Student: Which surface of the target does the binder cover? The target is a putative pterin-4-alpha-carbinolamine dehydratase from Streptomyces, and the sequence shown may be one domain of it.
Target sequence: MPSEPLSQKEIEDRLRELPGWAFEDDHLVRTYRLATHRAASALVSHIAVVQDELNHHSDLTLGYDTVRLSVNSHDAGGLVTEKDFDLAERVESLVPAHGAS
The binder is an 89-residue minibinder.
Starting design: MTTIRFEGYDPARYQRVLRELAAEMGAELTIEDGVATVRSGDRALALEFVGPPDDDEAFIDVFVSAMFNRADPATRDRARAVLRAAAAR

Here is the predicted structure of the unmutated complex.
């Protein structure tokens, strides 16, 4: 069954525990800064693998020394669901190994 | 399906590299509105490029991780070799 969309209040409440993440245009968004382009590309590679493990995918942007994620749930009408927060939390758990800020 | 936007990567160069990969590995490539979508079996990856100055090895590492992370090592190595050869031309 598709996940149910979260209300704006629920999203705001959950975002309090994810500093640096924001809610924009029906997406959860985050931009990480890395020391080098190679570090940024390695982080993108790792996130892509994690998205496959969770079977939940986001839009990724590889900048010179940045990585941006933008995610919502296509199967919930393009709205934010619990699965989007699962992805955000998993990404937060892996980024310290990459030196991201 | 994951979409990866590569900033600092020339569209003409990497779309050509992807065409060579698709031909060599039997994947499908479509390009619509500047977005290249590569499909192989039940895997799909959408890519956008805004270039230059390019970084072939970073592109190859990200692409192989995103597209072939579940493939056996021989397939991943072949994909890297094809992408490197295409980028060198």
């Amino acid at each position: 069954m598709p996940s149910e969309p979260l209300s704006q209040k629920e999203i705001e409440d959950r975002l309090r525990e994810l500093p640096g993440w924001a809610f924009e245009d029906d997406h959860l968004v985050r931009t990480y800064r890395l020391a080098t382009h190679r570090a940024a590309s390695a982080l993108v590679s790792h996130i892509a693998v994690v998205q496959d493990e969770l079977n939940h995918h986001s839009d990724l942007t590889l900048g010179y020394d940045t990585v941006r994620l933008s995610v919502n749930s296509h199967d919930a009408g393009g709205l934010v669901t619990e699965k989007d927060f699962d992805l955000a939390e998993r990404v937060e758990s892996l980024v310290p190994a990459h030196g991201a800020s | 399906m994951t979409t990866i936007r590569f900033e600092g990567y020339d569209p003409a160069r990497y779309q050509r590299v992807l065409r060579e990969l698709a031909a060599e590995m039997g994947a499908e490539l479509t390009i619509e509105d500047g977005v290249a979508t590569v499909r192989s079996g039940d895997r799909a990856l959408a890519l956008e490029f805004v270039g230059p100055p390019d970084d072939d090895e970073a592109f190859i590492d990200v692409f192989v991780s995103a597209m072939f992370n579940r493939a056996d090592p021989a397939t991943r190595d072949r994909a890297r070799a094809v992408l490197r050869a295409a980028a060198a031309r």

Tutor: It covers a patch built from target helices, a strand and nearby loops. The helical part offers His37, Arg38, Ser41, Val44, Ser45 and Val49, with acidic Asp52 at one end. The strand runs from Asp59 to Leu62. The binder's first strand pairs with it, backbone to backbone, through Thr3, Arg5 and Glu7, while Ile4 and Phe6 rest on Val44, Leu60 and Leu62. The binder's second helix lies over the target's helical part, with Asp61 in a salt bridge to Arg38 and Val62 against Ser41 and Val44. Nearby, the binder's Arg43 and Arg70 and its Asn69 engage Asp52. Structures and outcomes alike are computed from modelled interfaces, not measured in an experiment.

Student: Take the first variant, L21F. Leu21 is in the binder's first helix. What does a larger, aromatic side chain do there?

Tutor: Predicted binding is about the same, so the starting design remains the best design so far. Neither Leu21 nor Phe21 has a steady target contact. The binder's Thr2 loses its contact with the target's His57, apparently at little cost. With nothing of the target in reach, the extra size probably has little to act on.

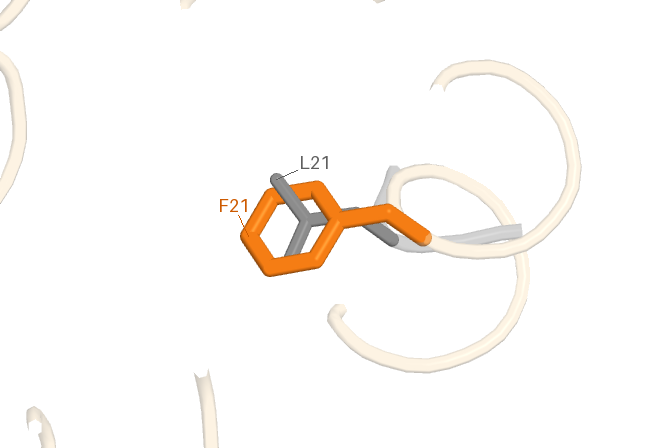
Close-up of L21F, with the old side chain gray and the new one orange; no target residue (blue in these views) is close enough to be drawn. Only one of the repeated predictions is pictured each time, with dashes for its possible hydrogen bonds; the text follows the consensus of the predictions, so the two can differ.

Student: Next is E7Q, in the binder's first strand, which removes a negative charge beside the target strand.

Tutor: The modelled interface neither improves nor deteriorates noticeably, and the mutation is not kept. Glu7 lies against Thr61 and Gly63, and its backbone bonds to that of Leu62. Gln7 does all of this too. The charge has no partner here, which probably explains why losing it matters little.

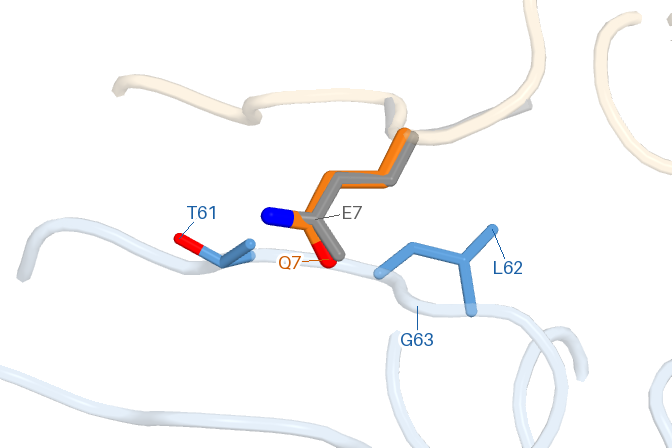
Close-up of E7Q, with target residues Thr61, Leu62 and Gly63.

Student: What about E20D, back in the first helix? It keeps the charge but shortens the side chain.

Tutor: This variant ranks about level with the best design so far, which stays in place. Residue 20 has no steady target contact in either form. Thr2 again loses its touch on His57, and again the prediction hardly moves. The site is probably too remote for one carbon of length to count.

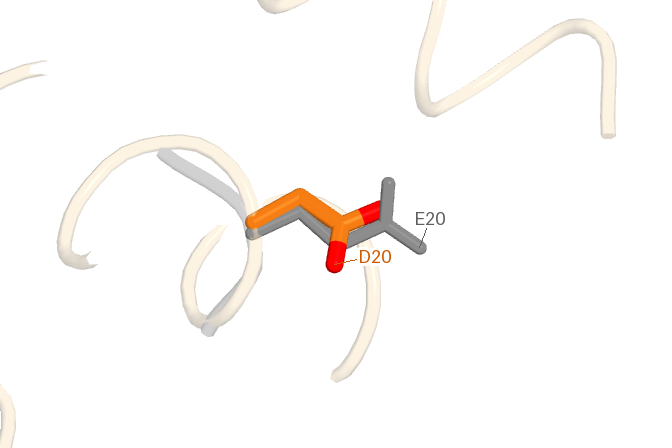
Close-up of E20D; no target residue is close enough to be drawn.

Student: Now D54G, in the loop before the second helix. A charged side chain is replaced by none at all.

Tutor: D54G is predicted to stabilize the complex by a large margin, and it becomes the best design so far. The contacts don't explain why. Neither Asp54 nor Gly54 steadily touches the target, and the one recorded change is a loss: the binder's Asp61 gives up its salt bridge with Arg38. Whatever helps here, it isn't a new bond.

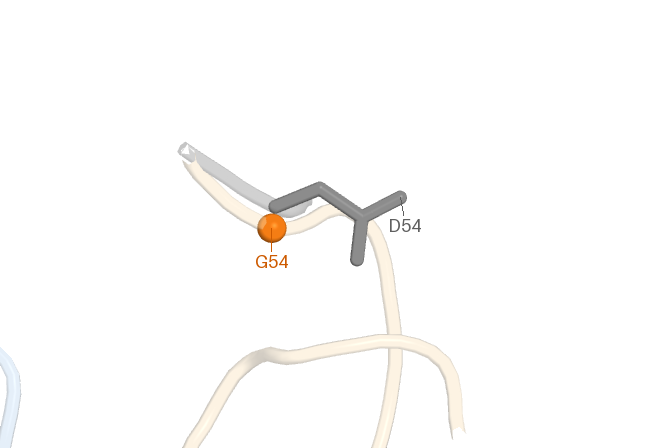
Close-up of D54G; no target residue is close enough to be drawn.

Student: With Gly54 in place, the neighbouring mutation is D55F. Asp55 sits against the target's His37. What happens with a large aromatic ring?

Tutor: Predicted binding is far weaker, and Asp55 stays. Phe55 actually touches more of the target, reaching His37, Gly63 and Tyr64. Yet Val62, in the binder's second helix, loses its contact with Val44. One plausible reading is that the bulky ring disturbs packing nearby, so more contact at one residue need not mean a better interface.

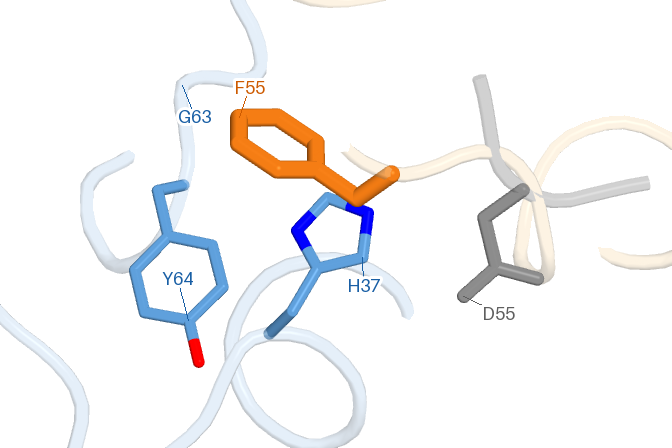
Close-up of D55F, the old binder laid onto the new pose, with target residues His37, Gly63 and Tyr64.

Student: The next variant joins two loop mutations, D55S + R70Y. Arg70 is the residue whose side chain bonds to the backbone of Asp52.

Tutor: The pair is predicted to destabilize the complex strongly, so neither mutation is carried forward. Ser55 makes only slight contact with His37. Tyr70 rests on Asp52 and bonds to the backbone of Glu53 instead. Arginine's positive charge suits this acidic corner, and its loss may contribute, but the two mutations come together and neither can be blamed alone.

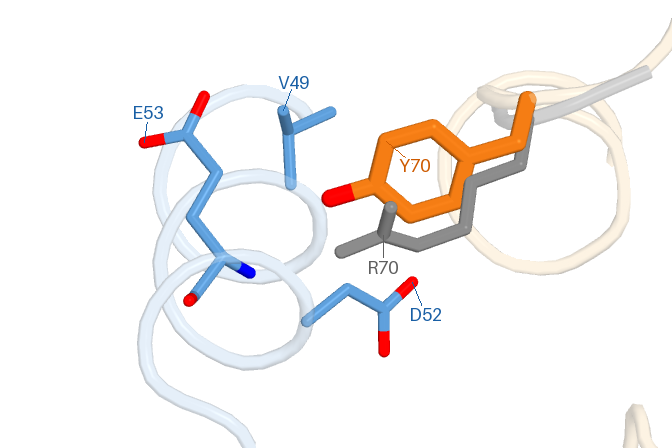
Close-up of R70Y, with target residues Val49, Asp52 and Glu53.

Student: Then T37I, in the binder's third strand, exchanges a polar side chain for a greasy one.

Tutor: There is no real change in predicted binding, and Thr37 is retained. Neither side chain has a steady target contact, and no other contact shifts. The swap probably matters little because it happens away from the interface.

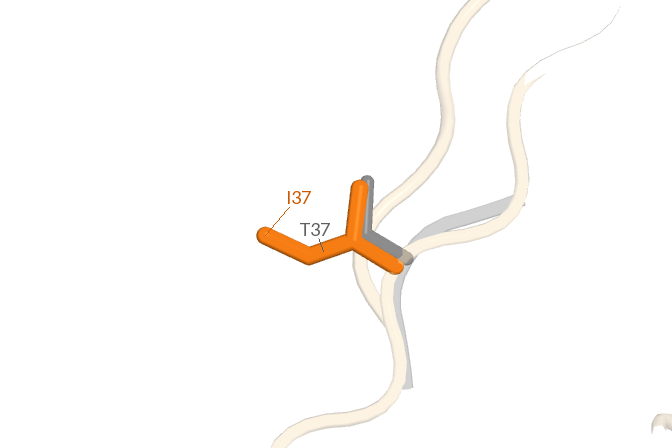
Close-up of T37I; no target residue is close enough to be drawn.

Student: And A23E, which puts a negative charge on the first helix?

Tutor: It ranks about the same, leaving the best design so far as it was. Residue 23 is clear of the target before and after, so the new charge most likely has no close partner to attract or repel.

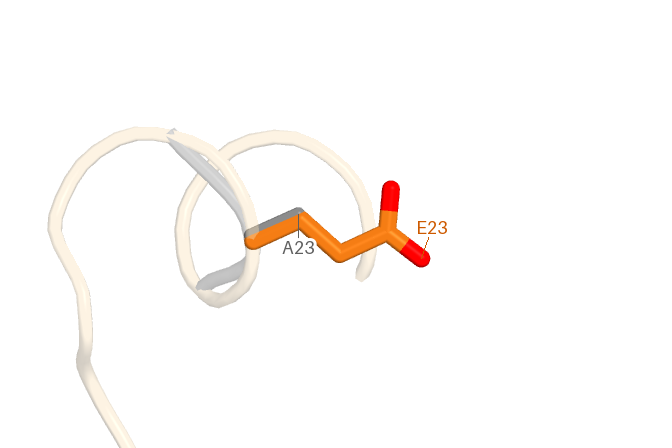
Close-up of A23E; no target residue is close enough to be drawn.

Student: D61Q is in the second helix, facing the target. Asp61 has already lost its salt bridge in the Gly54 design. What does a neutral amide do?

Tutor: The modelled interface improves, and D61Q joins D54G in the best design so far. Asp61 has only a marginal contact with Ser45, whereas Gln61 hydrogen-bonds to Ser41. Elsewhere, the binder's Asp55 gains a salt bridge with Arg38, and Arg70 settles against Asp52. A longer, uncharged polar side chain probably suits the serines here better than a short acid.

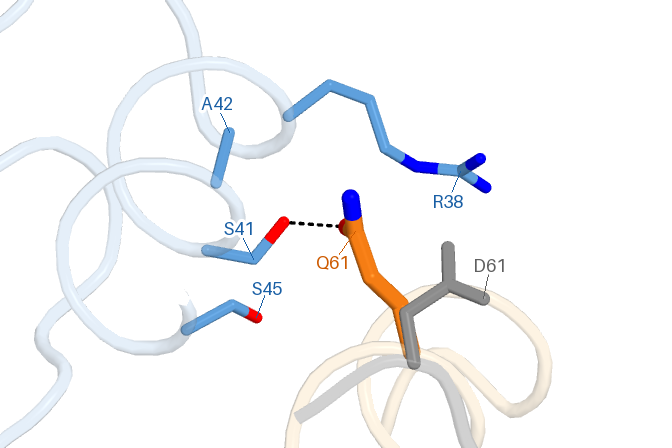
Close-up of D61Q, with target residues Arg38, Ser41, Ala42 and Ser45.

Student: E32R reverses a charge in the binder's second strand.

Tutor: Predicted binding holds steady, and Glu32 stays. Neither the acid nor the arginine has a steady target contact. Even a full charge reversal seems to count for little at this distance.

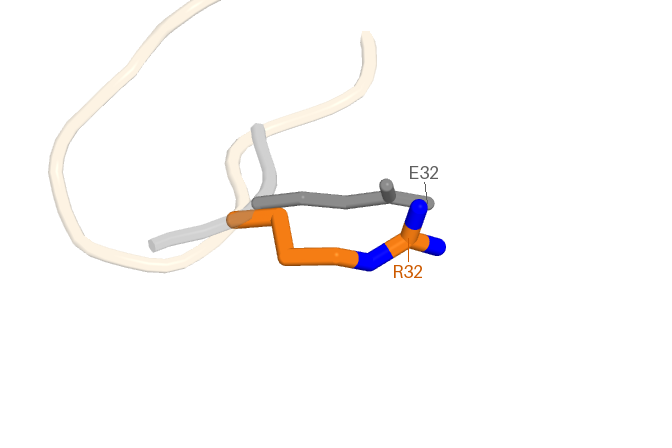
Close-up of E32R; no target residue is close enough to be drawn.

Student: L21F comes up again, now alongside Gly54 and Gln61. Does the new background matter?

Tutor: Not noticeably: the variant again ranks about the same and isn't adopted. Residue 21 still has no steady target contact, and this time no other contact changes. The likely reason is also unchanged, namely that the ring has no target surface to cover.

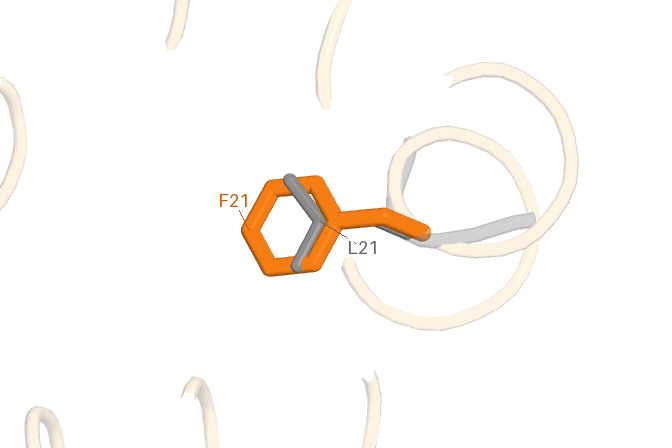
Close-up of L21F in the later background; no target residue is close enough to be drawn.

Student: N69L is in the loop after the second helix. Asn69 lies on Val49 and hydrogen-bonds to Asp52.

Tutor: This mutation is predicted to destabilize the complex by a large margin, so Asn69 remains. Leu69 still covers Val49 and touches Asp52, but it cannot hydrogen-bond through its side chain. Next to it, Arg70 loses both its bond to the backbone of Asp52 and its packing there. A greasy side chain is probably a poor match for this acidic, polar corner.

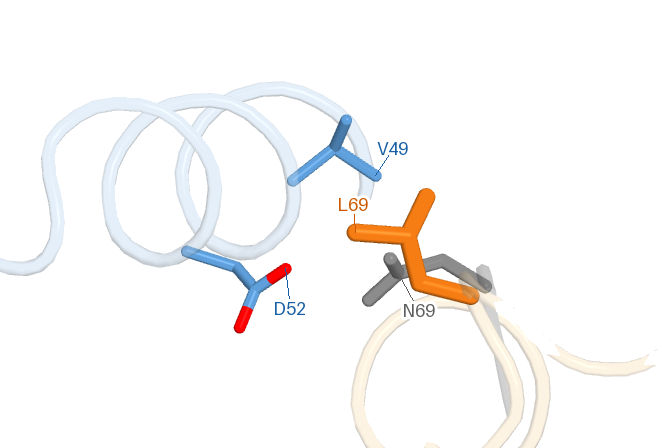
Close-up of N69L, with target residues Val49 and Asp52.

Student: I4M returns to the first strand, where Ile4 sits on Val44 and Leu60. Methionine is also hydrophobic, but unbranched.

Tutor: The two versions rank about equally, and Ile4 is kept. Met4 stays on Leu60 but gives up Val44. Since the side chain is still hydrophobic, enough greasy cover probably remains.

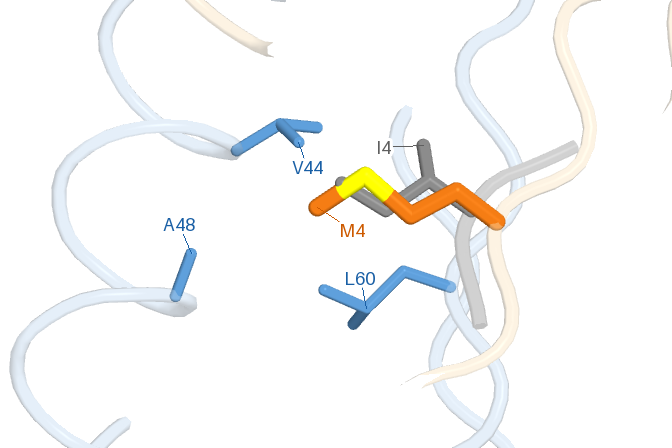
Close-up of I4M, with target residues Val44, Ala48 and Leu60.

Student: Two residues along is F6I. Phe6 lies on the target's Leu62. Can a smaller, non-aromatic side chain do the same job?

Tutor: Predicted binding is much weaker, and Phe6 stays. Ile6 still reaches Leu62, while Glu7 gains contact with Gly63 and Asp55 with Arg38. Ile4 drops Val44, but I4M loses that contact too, at no clear cost. The more likely reason is that isoleucine is smaller than phenylalanine and covers Leu62 less fully.

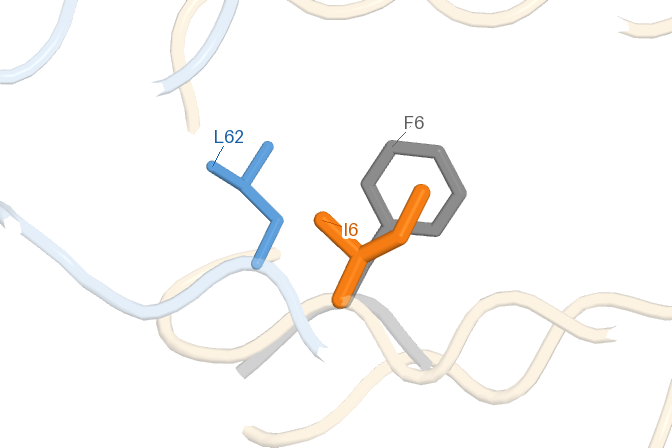
Close-up of F6I, with target residue Leu62.

Student: Another pair, P53K + E57R, brings two positive charges: one in the loop, the other at the second helix, near the target's Arg38.

Tutor: The pair ranks better, and both mutations enter the best design so far. The contacts don't account for it. Lys53, like Pro53, has no steady target contact. Glu57 only grazes Arg38, while Arg57 lies against it despite the matching charge, and Asp55 loses its salt bridge with Arg38. Nothing here separates the two mutations, so the credit stays shared.

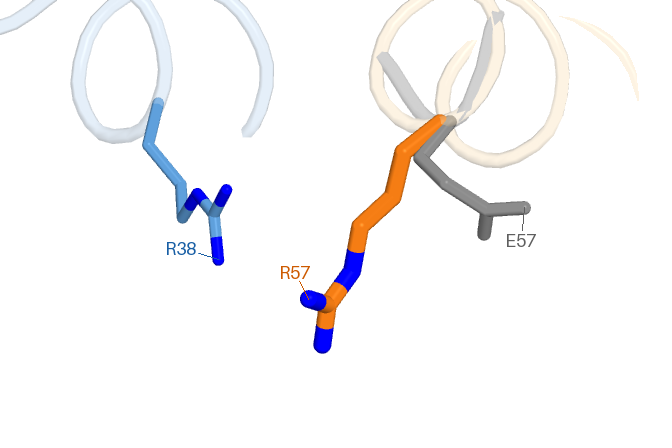
Close-up of E57R, with target residue Arg38.

Student: Q61F revisits the second helix, placing an aromatic ring where Gln61 bonds to Ser41.

Tutor: Predicted binding is about the same, and Gln61 stays. Phe61 trades the bond to Ser41 for packing on Ser45. Three other contacts go: Ile4 with Val44, Ser65 with Ser45, and Asn69's bond to Asp52. The ring's added hydrophobic surface may offset these losses.

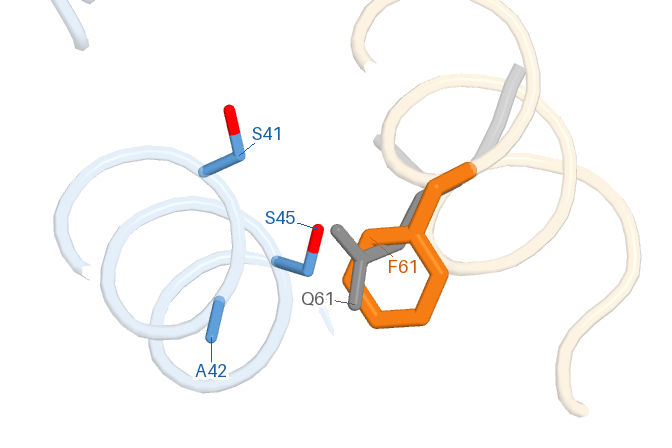
Close-up of Q61F, with target residues Ser41, Ala42 and Ser45.

Student: So which design ends up best overall, and how does it differ from the start?

Tutor: It is the one carrying P53K + D54G + E57R + D61Q, and it is predicted to bind far more strongly than the starting design.
Final design: MTTIRFEGYDPARYQRVLRELAAEMGAELTIEDGVATVRSGDRALALEFVGPKGDDRAFIQVFVSAMFNRADPATRDRARAVLRAAAAR

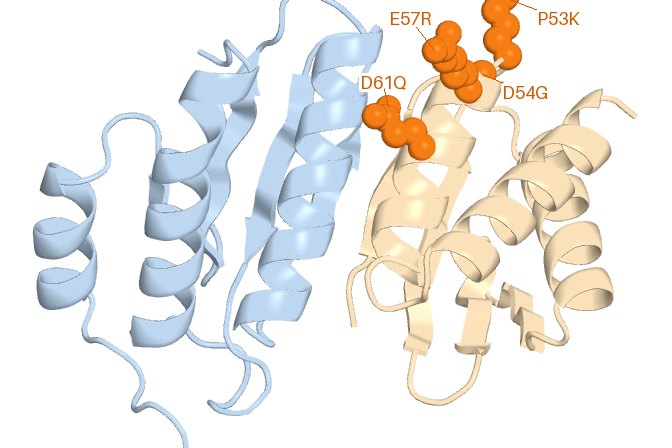
The whole final complex, target pale blue and binder pale orange, with the side chains that differ from the start as orange spheres.

Student: What, then, does this target want from a binder?

Tutor: The predictions favor a first strand that pairs with the target's strand and presents hydrophobic side chains. Position 6 wants phenylalanine over Leu62, not the smaller isoleucine, while position 4 accepts isoleucine or methionine. At position 7, glutamate and glutamine serve equally, as the backbone pairing survives either way.

Around Asp52, polar and positive side chains look best. Asn69 is clearly preferred to leucine, though its own bond to Asp52 can vanish, as in Q61F, without a clear penalty. Arg70 is worth keeping, but its replacement is tested only together with D55S. Arg43 forms a salt bridge with Asp52 throughout, yet it is never varied.

Opposite the serines, position 61 favors glutamine over aspartate, with phenylalanine about as good as glutamine. Position 55 should avoid a bulky aromatic; serine there is less certain, because it is tried only with R70Y. Glycine at 54 helps greatly, and Lys53 with Arg57 helps as a pair, for reasons the contacts don't reveal. A salt bridge to Arg38 seems dispensable, since both D54G and the Lys53 and Arg57 pair rank better while losing one.

Finally, mutations far from the target, at positions 20, 21, 23, 32 and 37, barely move the prediction. Gly54 is the reminder that a residue without contacts can still matter.